Q: How does a helical binder grip a surface that mixes greasy valines and prolines with charged side chains and backbone groups in need of hydrogen bonds? That is the problem posed by this bacterial cupin type-2 domain-containing protein.

The target is: MSNQRIFDMELVKVESLEKAVKTPFYQTDSTGGSVWVIKPGQTLPKHYHHNSDDIWVILQGTGVFYPTPDTEVPFTKGQVIVSKKGECHGAKNTGTEDIVFVSIVAPVPSDYDPVTTN

The starting 80-residue minibinder is: MKLRKLTKKEIEEFYEEMKEKLKNDPAAIMVDNLYISLKDKKDKPGILLNMLEIEYENYSKLGFGDFAKIIKKIIDKVKE

Predicted starting complex, target first:
Amino acid sequence: MSNQRIFDMELVKVESLEKAVKTPFYQTDSTGGSVWVIKPGQTLPKHYHHNSDDIWVILQGTGVFYPTPDTEVPFTKGQVIVSKKGECHGAKNTGTEDIVFVSIVAPVPSDYDPVTTN
Amino acid sequence: MKLRKLTKKEIEEFYEEMKEKLKNDPAAIMVDNLYISLKDKKDKPGILLNMLEIEYENYSKLGFGDFAKIIKKIIDKVKE
Repeated sequence: MSNQRIFDMELVKVESLEKAVKTPFYQTDSTGGSVWVIKPGQTLPKHYHHNSDDIWVILQGTGVFYPTPDTEVPFTKGQVIVSKKGECHGAKNTGTEDIVFVSIVAPVPSDYDPVTTN
Repeated sequence: MKLRKLTKKEIEEFYEEMKEKLKNDPAAIMVDNLYISLKDKKDKPGILLNMLEIEYENYSKLGFGDFAKIIKKIIDKVKE
């Protein structure tokens, strides 16, 4: 188990030309943290965590957040987005720079339930 | 600790192993995501190892033992 307590997101983050990328960087008995990179035009698919809250701290970029399968709300750097257990969440990069955010889930491990579209 | 970078060939071999061994396993839905993570993080083996150790613990707790065993093989390869 690593004793690292300080993480530099510029060193931890990983990007992909194929899709939005999640990089887990810590986990405790209670919470886990990941950094996401979403390049312009990429989408983090809508999904649920039925057993965990998911908190996003937006470090860079602008896009739309999906609070339900059918709605969207703009977001930008400096905002925090809270998705409680069972709430839909996802994002699309509608801007011109990469979106970078930290995701903290609690408790761990989190489940994954993708939104099924009609 | 000295960590090694996985080669493209090793990543493809792990992907094929996952597809074959997990084709009837509920974990099959995660195979493509792990494969993409291996490709995206191969040049940062410290980041990759940390992620793999987290995922090994999580999939073990979730009861995906066959997937967790493959993740452990990948961890061992990075630490080789």

A: It has to cover nonpolar patches while giving partners to the polar groups it buries, here mainly using its second and third helices. All structures and binding effects discussed are computed, with none measured.

Q: Binder Met51, in helix 3, rests against target Pro24. What happens to binding with Met51→Glu?

A: Predicted binding deteriorates sharply, and no reliable pose emerges. Burying a carboxylate against the nonpolar proline ring is probably costly.

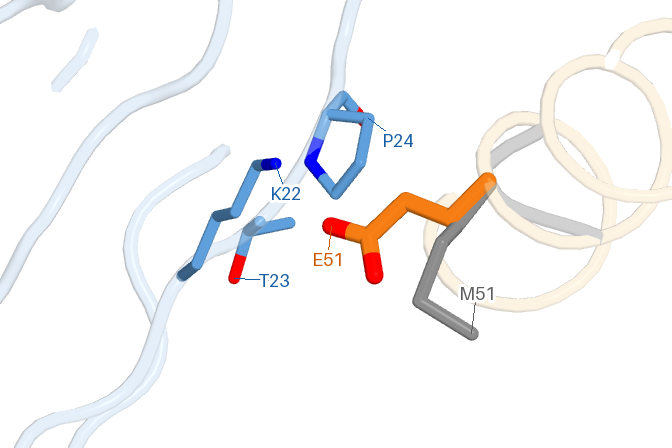
Met51→Glu overlaid on the starting pose near target Pro24, with the old side chain gray, the new one orange and target residues blue. These views use one predicted model apiece and draw its polar contacts as dashes; only those that persist from model to model count as bonds in the text.

Q: In helix 2, Ile36 touches target Lys19, while Lys41 contacts target Val14 and hydrogen-bonds to Thr23 and the Lys22 backbone. Is binding preserved, improved or reduced following Ile36→Leu/Lys41→Glu?

A: Greatly reduced, in the prediction. The binder's placement is uncertain, and the altered branching cannot be separated from the charge reversal.

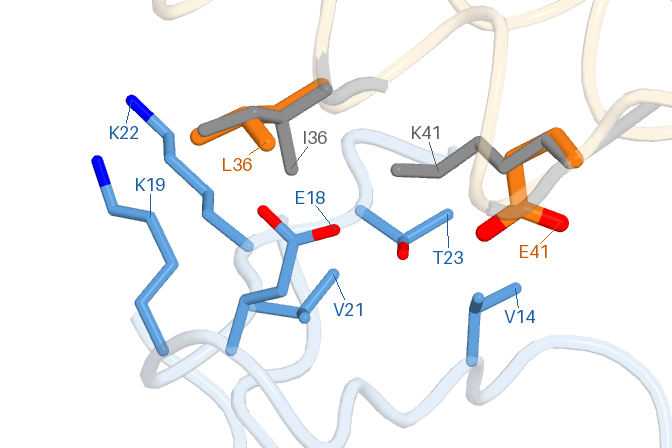
Ile36→Leu/Lys41→Glu overlaid on the starting pose near target Val14, Lys19, Lys22 and Thr23.

Q: What does Ile36→Lys alone, at that contact with target Lys19, do to affinity?

A: It lowers predicted affinity steeply, leaving no dependable pose. Swapping a hydrophobic contact for two neighbouring positive charges may be the cause.

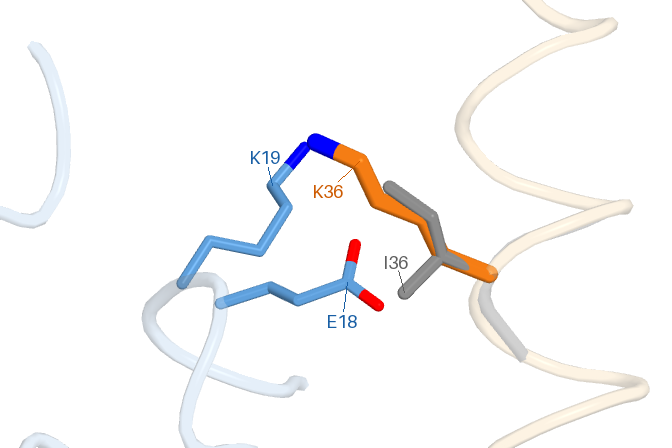
Ile36→Lys overlaid on the starting pose near target Glu18 and Lys19.

Q: Ile54, in helix 3, lies across target Pro24, Phe25, Tyr26 and Gln27. Up, down or flat for Ile54→Tyr?

A: Far down, as modelled. With no trustworthy pose, contacts cannot explain it, though tyrosine may fit this strand poorly.

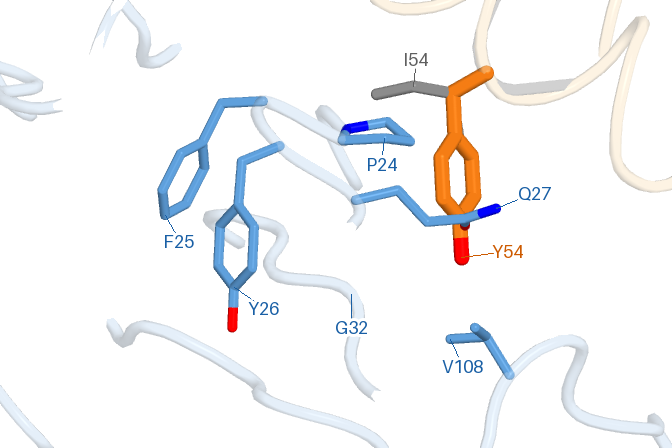
Ile54→Tyr overlaid on the starting pose along target Pro24 through Gln27.

Q: Asn50, in the same helix, hydrogen-bonds to the backbone of target Phe25. What happens with Asn50→Trp?

A: Binding is expected to deteriorate. The pose is unresolved, but a bulky indole probably cannot reproduce the small amide's bond.

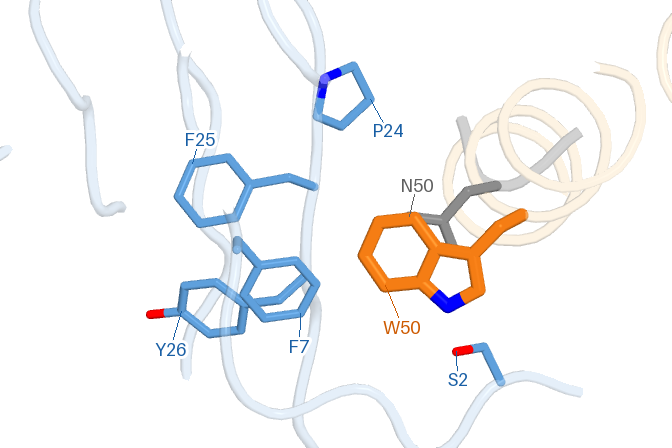
Asn50→Trp near target Phe7 and Phe25.

Q: Is binding preserved, improved or reduced following Ile54→Leu, against the target's Pro24 to Gln27 stretch?

A: Reduced, by prediction, so the starting design remains the running best. No clear pose forms; since these residues are isomers, shape presumably matters.

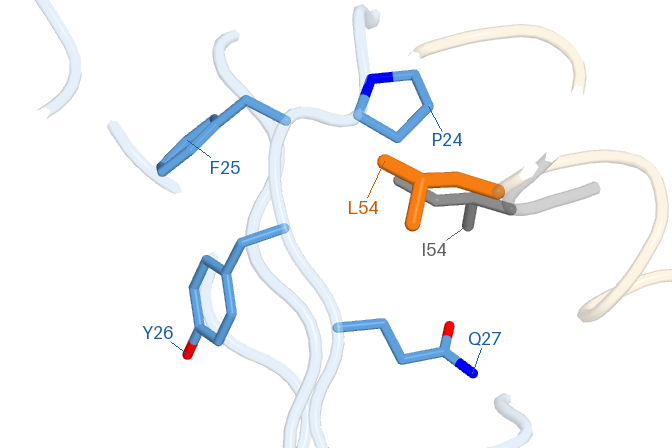
Ile54→Leu beside target Pro24 through Gln27.

Q: In helix 2, Lys39 forms a salt bridge with target Glu18, and Lys41 meets target Val14, Lys22 and Thr23. What does Lys39→Glu/Lys41→Gln do to affinity?

A: It raises predicted affinity greatly, and this mutant becomes the running best. Glu39 has no lasting target contact, while Gln41 touches target Val14 and hydrogen-bonds to the Val12 backbone. Binder Asn33 gains a bond to the target's Lys22 backbone, and binder Ile36 reaches target Ser16 and Val21. The helix may settle better with less positive charge near the target's lysines, but neither substitution can be credited alone.

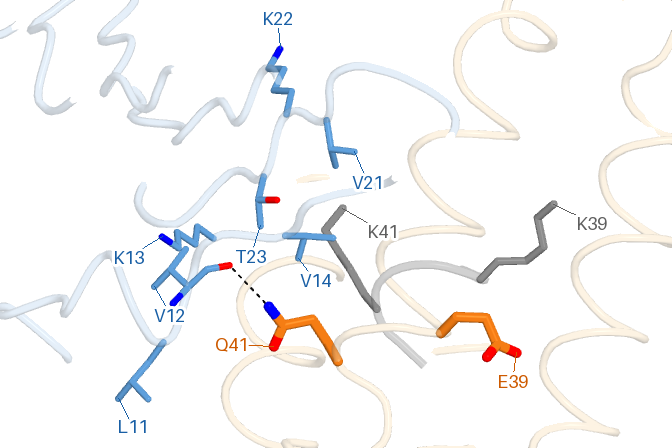
Lys39→Glu/Lys41→Gln with target Val12, Val14, Lys22 and Thr23.

Q: Up, down or flat for Gln41→Leu, replacing the residue that meets target Val12 and Val14?

A: Far down, the prediction says. Leucine still touches Val14 but cannot make the backbone bond, and binder Met30 loses target Tyr112. Either loss could contribute.

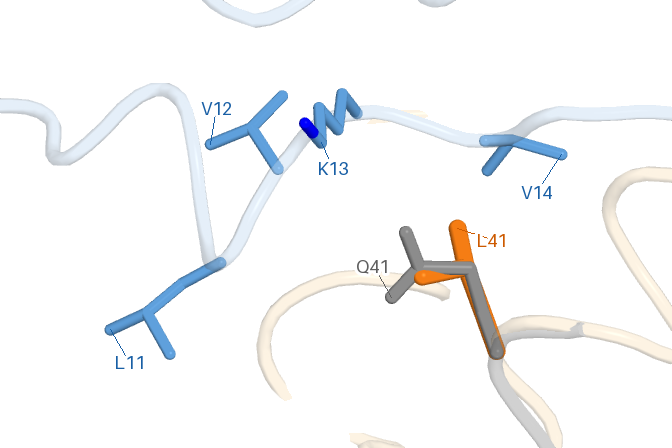
Gln41→Leu beside target Val12 and Val14.

Q: Met30, in helix 2, leans on target Tyr112. What happens with Met30→His?

A: Modelled binding improves, and the substitution is kept. His30 retains that contact, and binder Asn33 now also presses against target Lys22. An imidazole may suit the tyrosine ring better than a flexible thioether does.

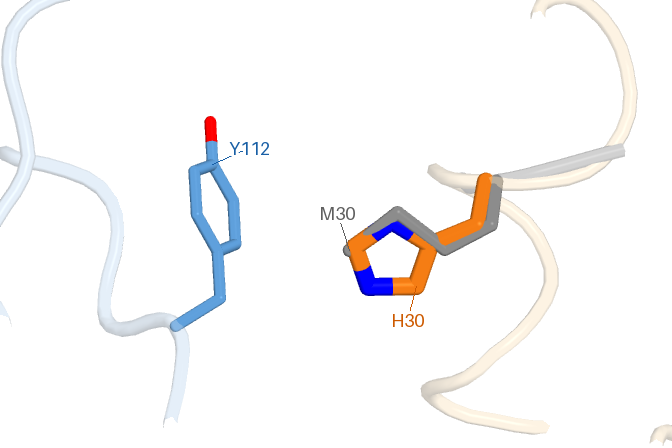
Met30→His beside target Tyr112.

Q: Asp40, also in helix 2, sits against target Val14. Is binding preserved, improved or reduced following Asp40→Gly?

A: Improved, as computed, giving a new running best. Glycine only grazes Val14, so the benefit may come from removing a charged side chain from a tight, nonpolar spot.

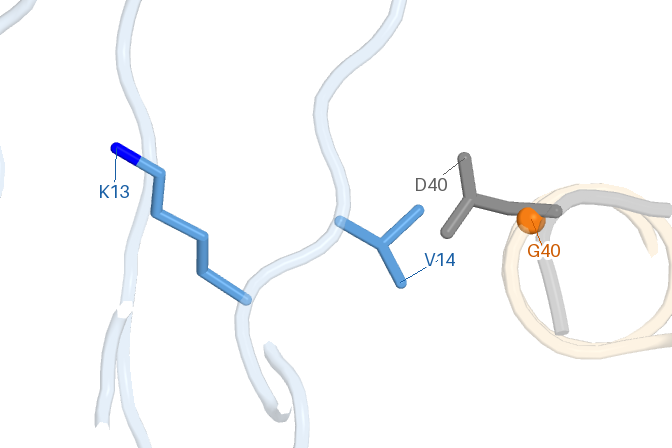
Asp40→Gly near target Lys13 and Val14.

Q: Glu57, in helix 3, just brushes target Gln27. What does Glu57→Asp do to affinity?

A: Nothing meaningful; predicted affinity holds steady, and Glu57 stays. Aspartate hydrogen-bonds to Gln27 and touches target Met1, but these gains may merely repay the cost of displacing water.

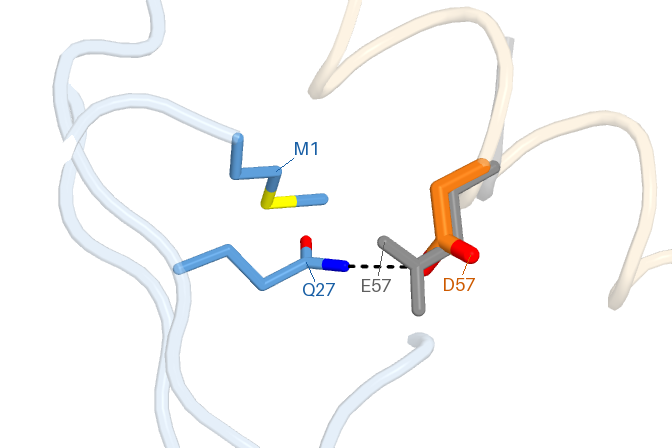
Glu57→Asp with target Met1 and Gln27.

Q: Binder Gln41 meets target Val12 and Val14, and binder Ile54 spans target Pro24 to Gln27. Up, down or flat for Gln41→Ile/Ile54→Trp?

A: Flat in the prediction, so neither is kept. Ile41 only skims the target, while Trp54 lies along the strand and hydrogen-bonds with target Tyr26 and Gln27. Binder Ser37 gains a bond to the target's Lys22 backbone, Asn50 switches from target Phe25 to Gln4, and Asn58 loses its bond to Gln27. Gains and losses may cancel, and a large ring at 54 seems tolerable in this combination.

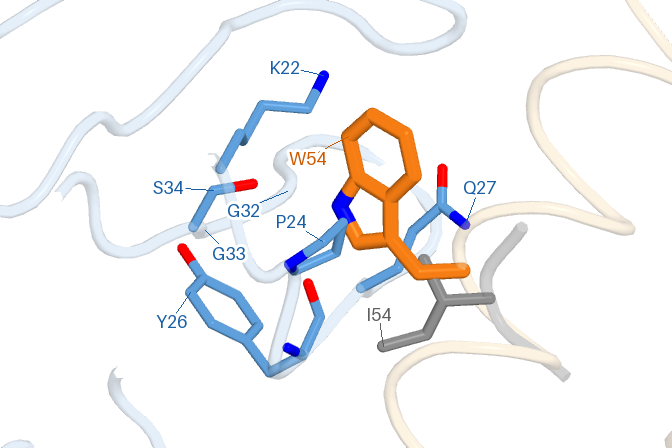
Ile54→Trp with target Pro24, Tyr26 and Gln27.

Q: Ile29, in helix 2, contacts target Tyr112. What happens when it changes along with the strand-covering Ile54, in Ile29→Ala/Ile54→Val?

A: Predicted binding deteriorates. Ala29 makes no stable contact, Val54 reaches only target Pro24 and Tyr26, and binder Asn58 loses target Gln27 and Pro109. Thinner packing at either site could be responsible.

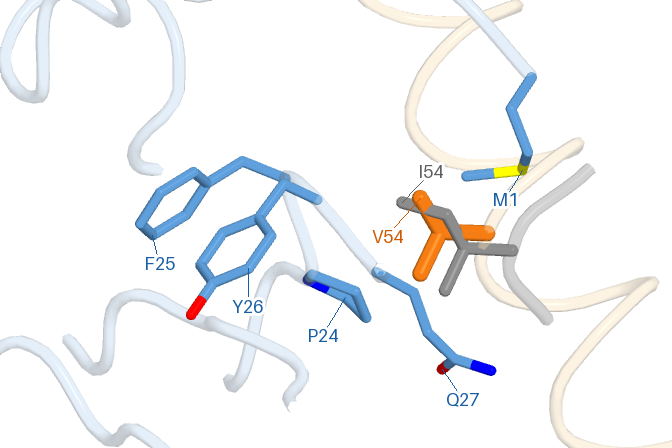
Ile54→Val beside target Pro24 through Gln27.

Q: Asn58, a helical turn from Ile54, bonds to target Gln27 and touches Pro109. Is binding preserved, improved or reduced following Ile54→Val/Asn58→Tyr?

A: Reduced, as modelled. Tyr58 contacts target Gln27, Val108 and Pro109 and bonds to the Ser110 backbone, while Val54 again covers less of the strand. Valine is a plausible culprit, though neither mutant isolates it.

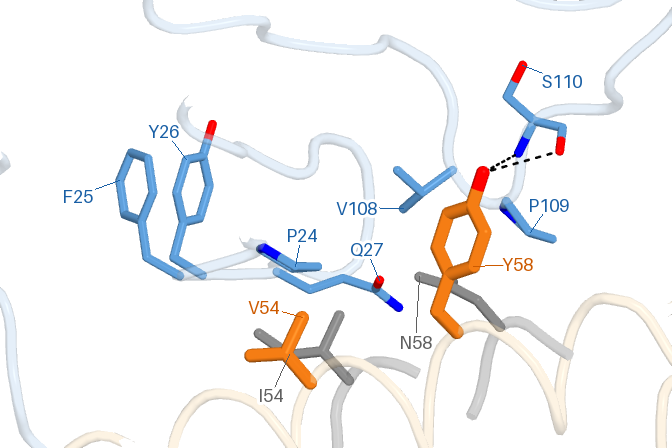
Ile54→Val/Asn58→Tyr with target Pro24, Tyr26, Gln27, Pro109 and Ser110.

Q: Asn33, in helix 2, touches target Lys22 and bonds to its backbone. What does Asn33→Trp do to affinity?

A: It lowers predicted affinity severely. Yet Trp33 keeps both interactions and adds target Pro24, and binder Asp32 gains a salt bridge to target Lys19. The contacts do not explain the drop; the ring's bulk may introduce strain.

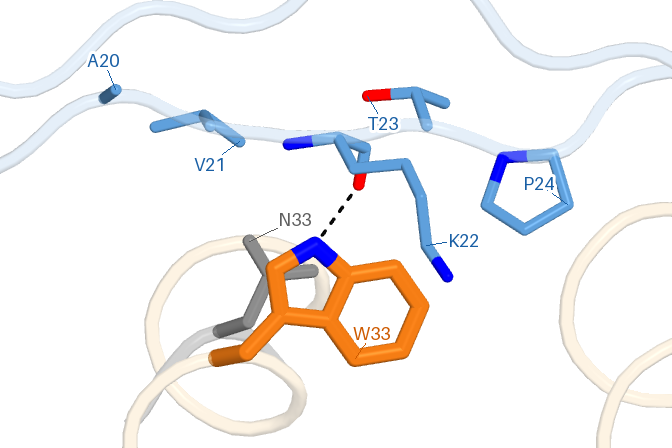
Asn33→Trp near target Lys22 and Pro24.

Q: Up, down or flat for Met51→Phe, where the methionine meets target Pro24?

A: Down, by prediction. Phe51 still meets Pro24 and the Asp32 salt bridge appears, but binder Asn58 loses target Pro109. A rigid ring may seat helix 3 less well than methionine.

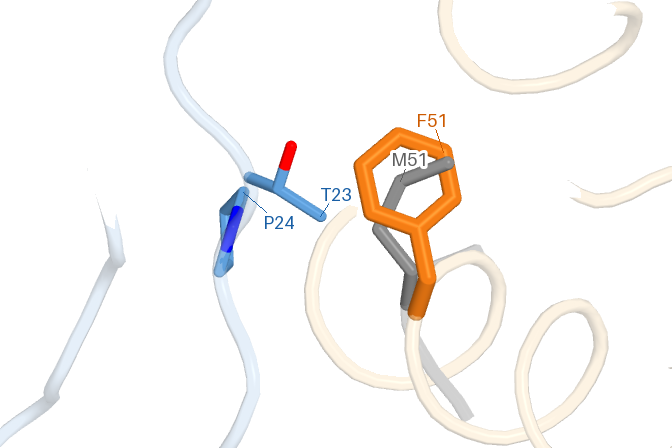
Met51→Phe beside target Thr23 and Pro24.

Q: In helix 3, Asn50 bonds to the target's Phe25 backbone and Leu62 covers target Pro109. What happens with Asn50→Trp/Leu62→Asp?

A: Computed binding deteriorates sharply. Trp50 trades the bond for contacts with target Met1, Gln4 and Phe7. Asp62 finds no steady partner, and binder Asn58 and Lys61 also leave Pro109. Both substitutions may hurt, since Asn50→Trp is unfavorable alone in the starting design and a carboxylate is a poor match for proline.

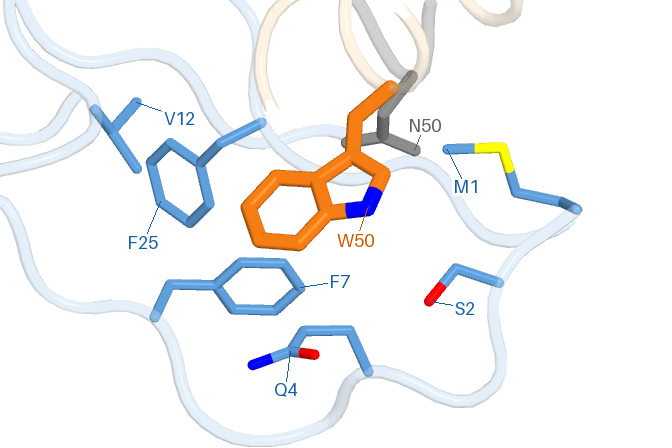
Asn50→Trp with target Met1, Gln4, Phe7 and Phe25.

Q: Ser37, in helix 2, scarcely reaches target Val14, Val21, Lys22 and Thr23. Is binding preserved, improved or reduced following Ser37→Asn?

A: Improved in the prediction, making this the running best. Asn37 nestles against Thr23 and hydrogen-bonds to it and to the Lys22 backbone. Binder Asp32 pairs with target Lys19, although Gln41 loses its bond to target Val12. The longer amide probably bridges a gap that serine leaves open.

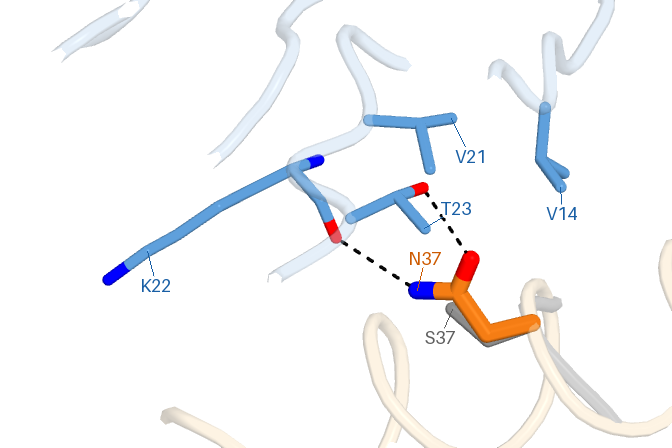
Ser37→Asn with target Val21, Lys22 and Thr23.

Q: Binder Gly40 lies just within reach of target Val14. What does Gly40→Ile do to affinity?

A: It lowers predicted affinity, so glycine stays. Isoleucine restores contact with Val14. Since both it and aspartate trail glycine, size may matter more here than charge.

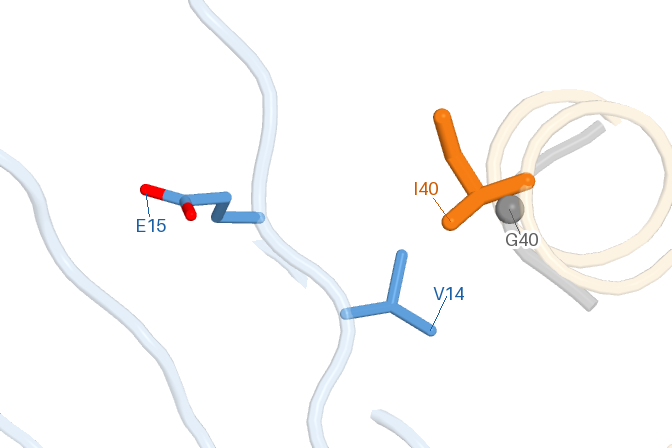
Gly40→Ile near target Val14 and Glu15.

Q: Which design is best overall?

A: The one carrying Met30→His/Ser37→Asn/Lys39→Glu/Asp40→Gly/Lys41→Gln, which is predicted to bind far better than the start, with a confidently modelled interface.

Its sequence is: MKLRKLTKKEIEEFYEEMKEKLKNDPAAIHVDNLYINLEGQKDKPGILLNMLEIEYENYSKLGFGDFAKIIKKIIDKVKE

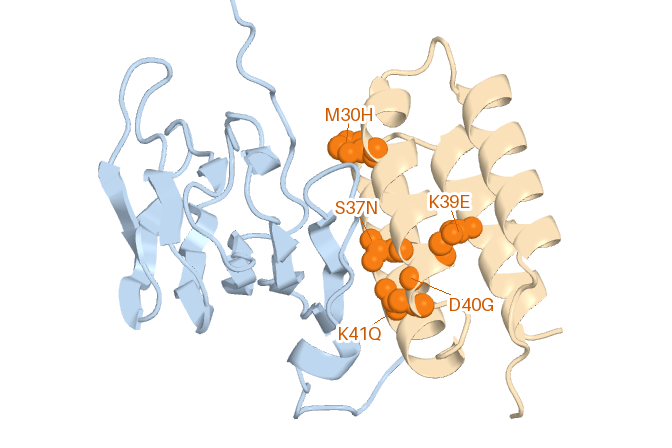
The whole final complex, with the target pale blue, the binder pale orange and side chains that differ from the start as orange spheres.

Q: What does this target want from a binder?

A: The predictions favor small amides along the target strand from Lys22 to Gln27, supplied by binder Asn33, Asn37, Asn50 and Asn58. Around them they favor well-fitted hydrophobic side chains: Met51 and Ile54 over target Pro24, Ile36 by target Lys19 and Val21, and probably Leu62 on target Pro109 and Ile29 on target Tyr112. They also prefer histidine at binder position 30, glycine at 40, and glutamine at 41 in company with Glu39.

They disfavor charge at 36 or 51, tryptophan at 33 or 50, phenylalanine at 51, leucine at 41, bulk at 40, and leucine or tyrosine at 54. Extra contacts alone do not ensure better predicted binding; each side chain seems to need the right reach and polarity for its patch of the target.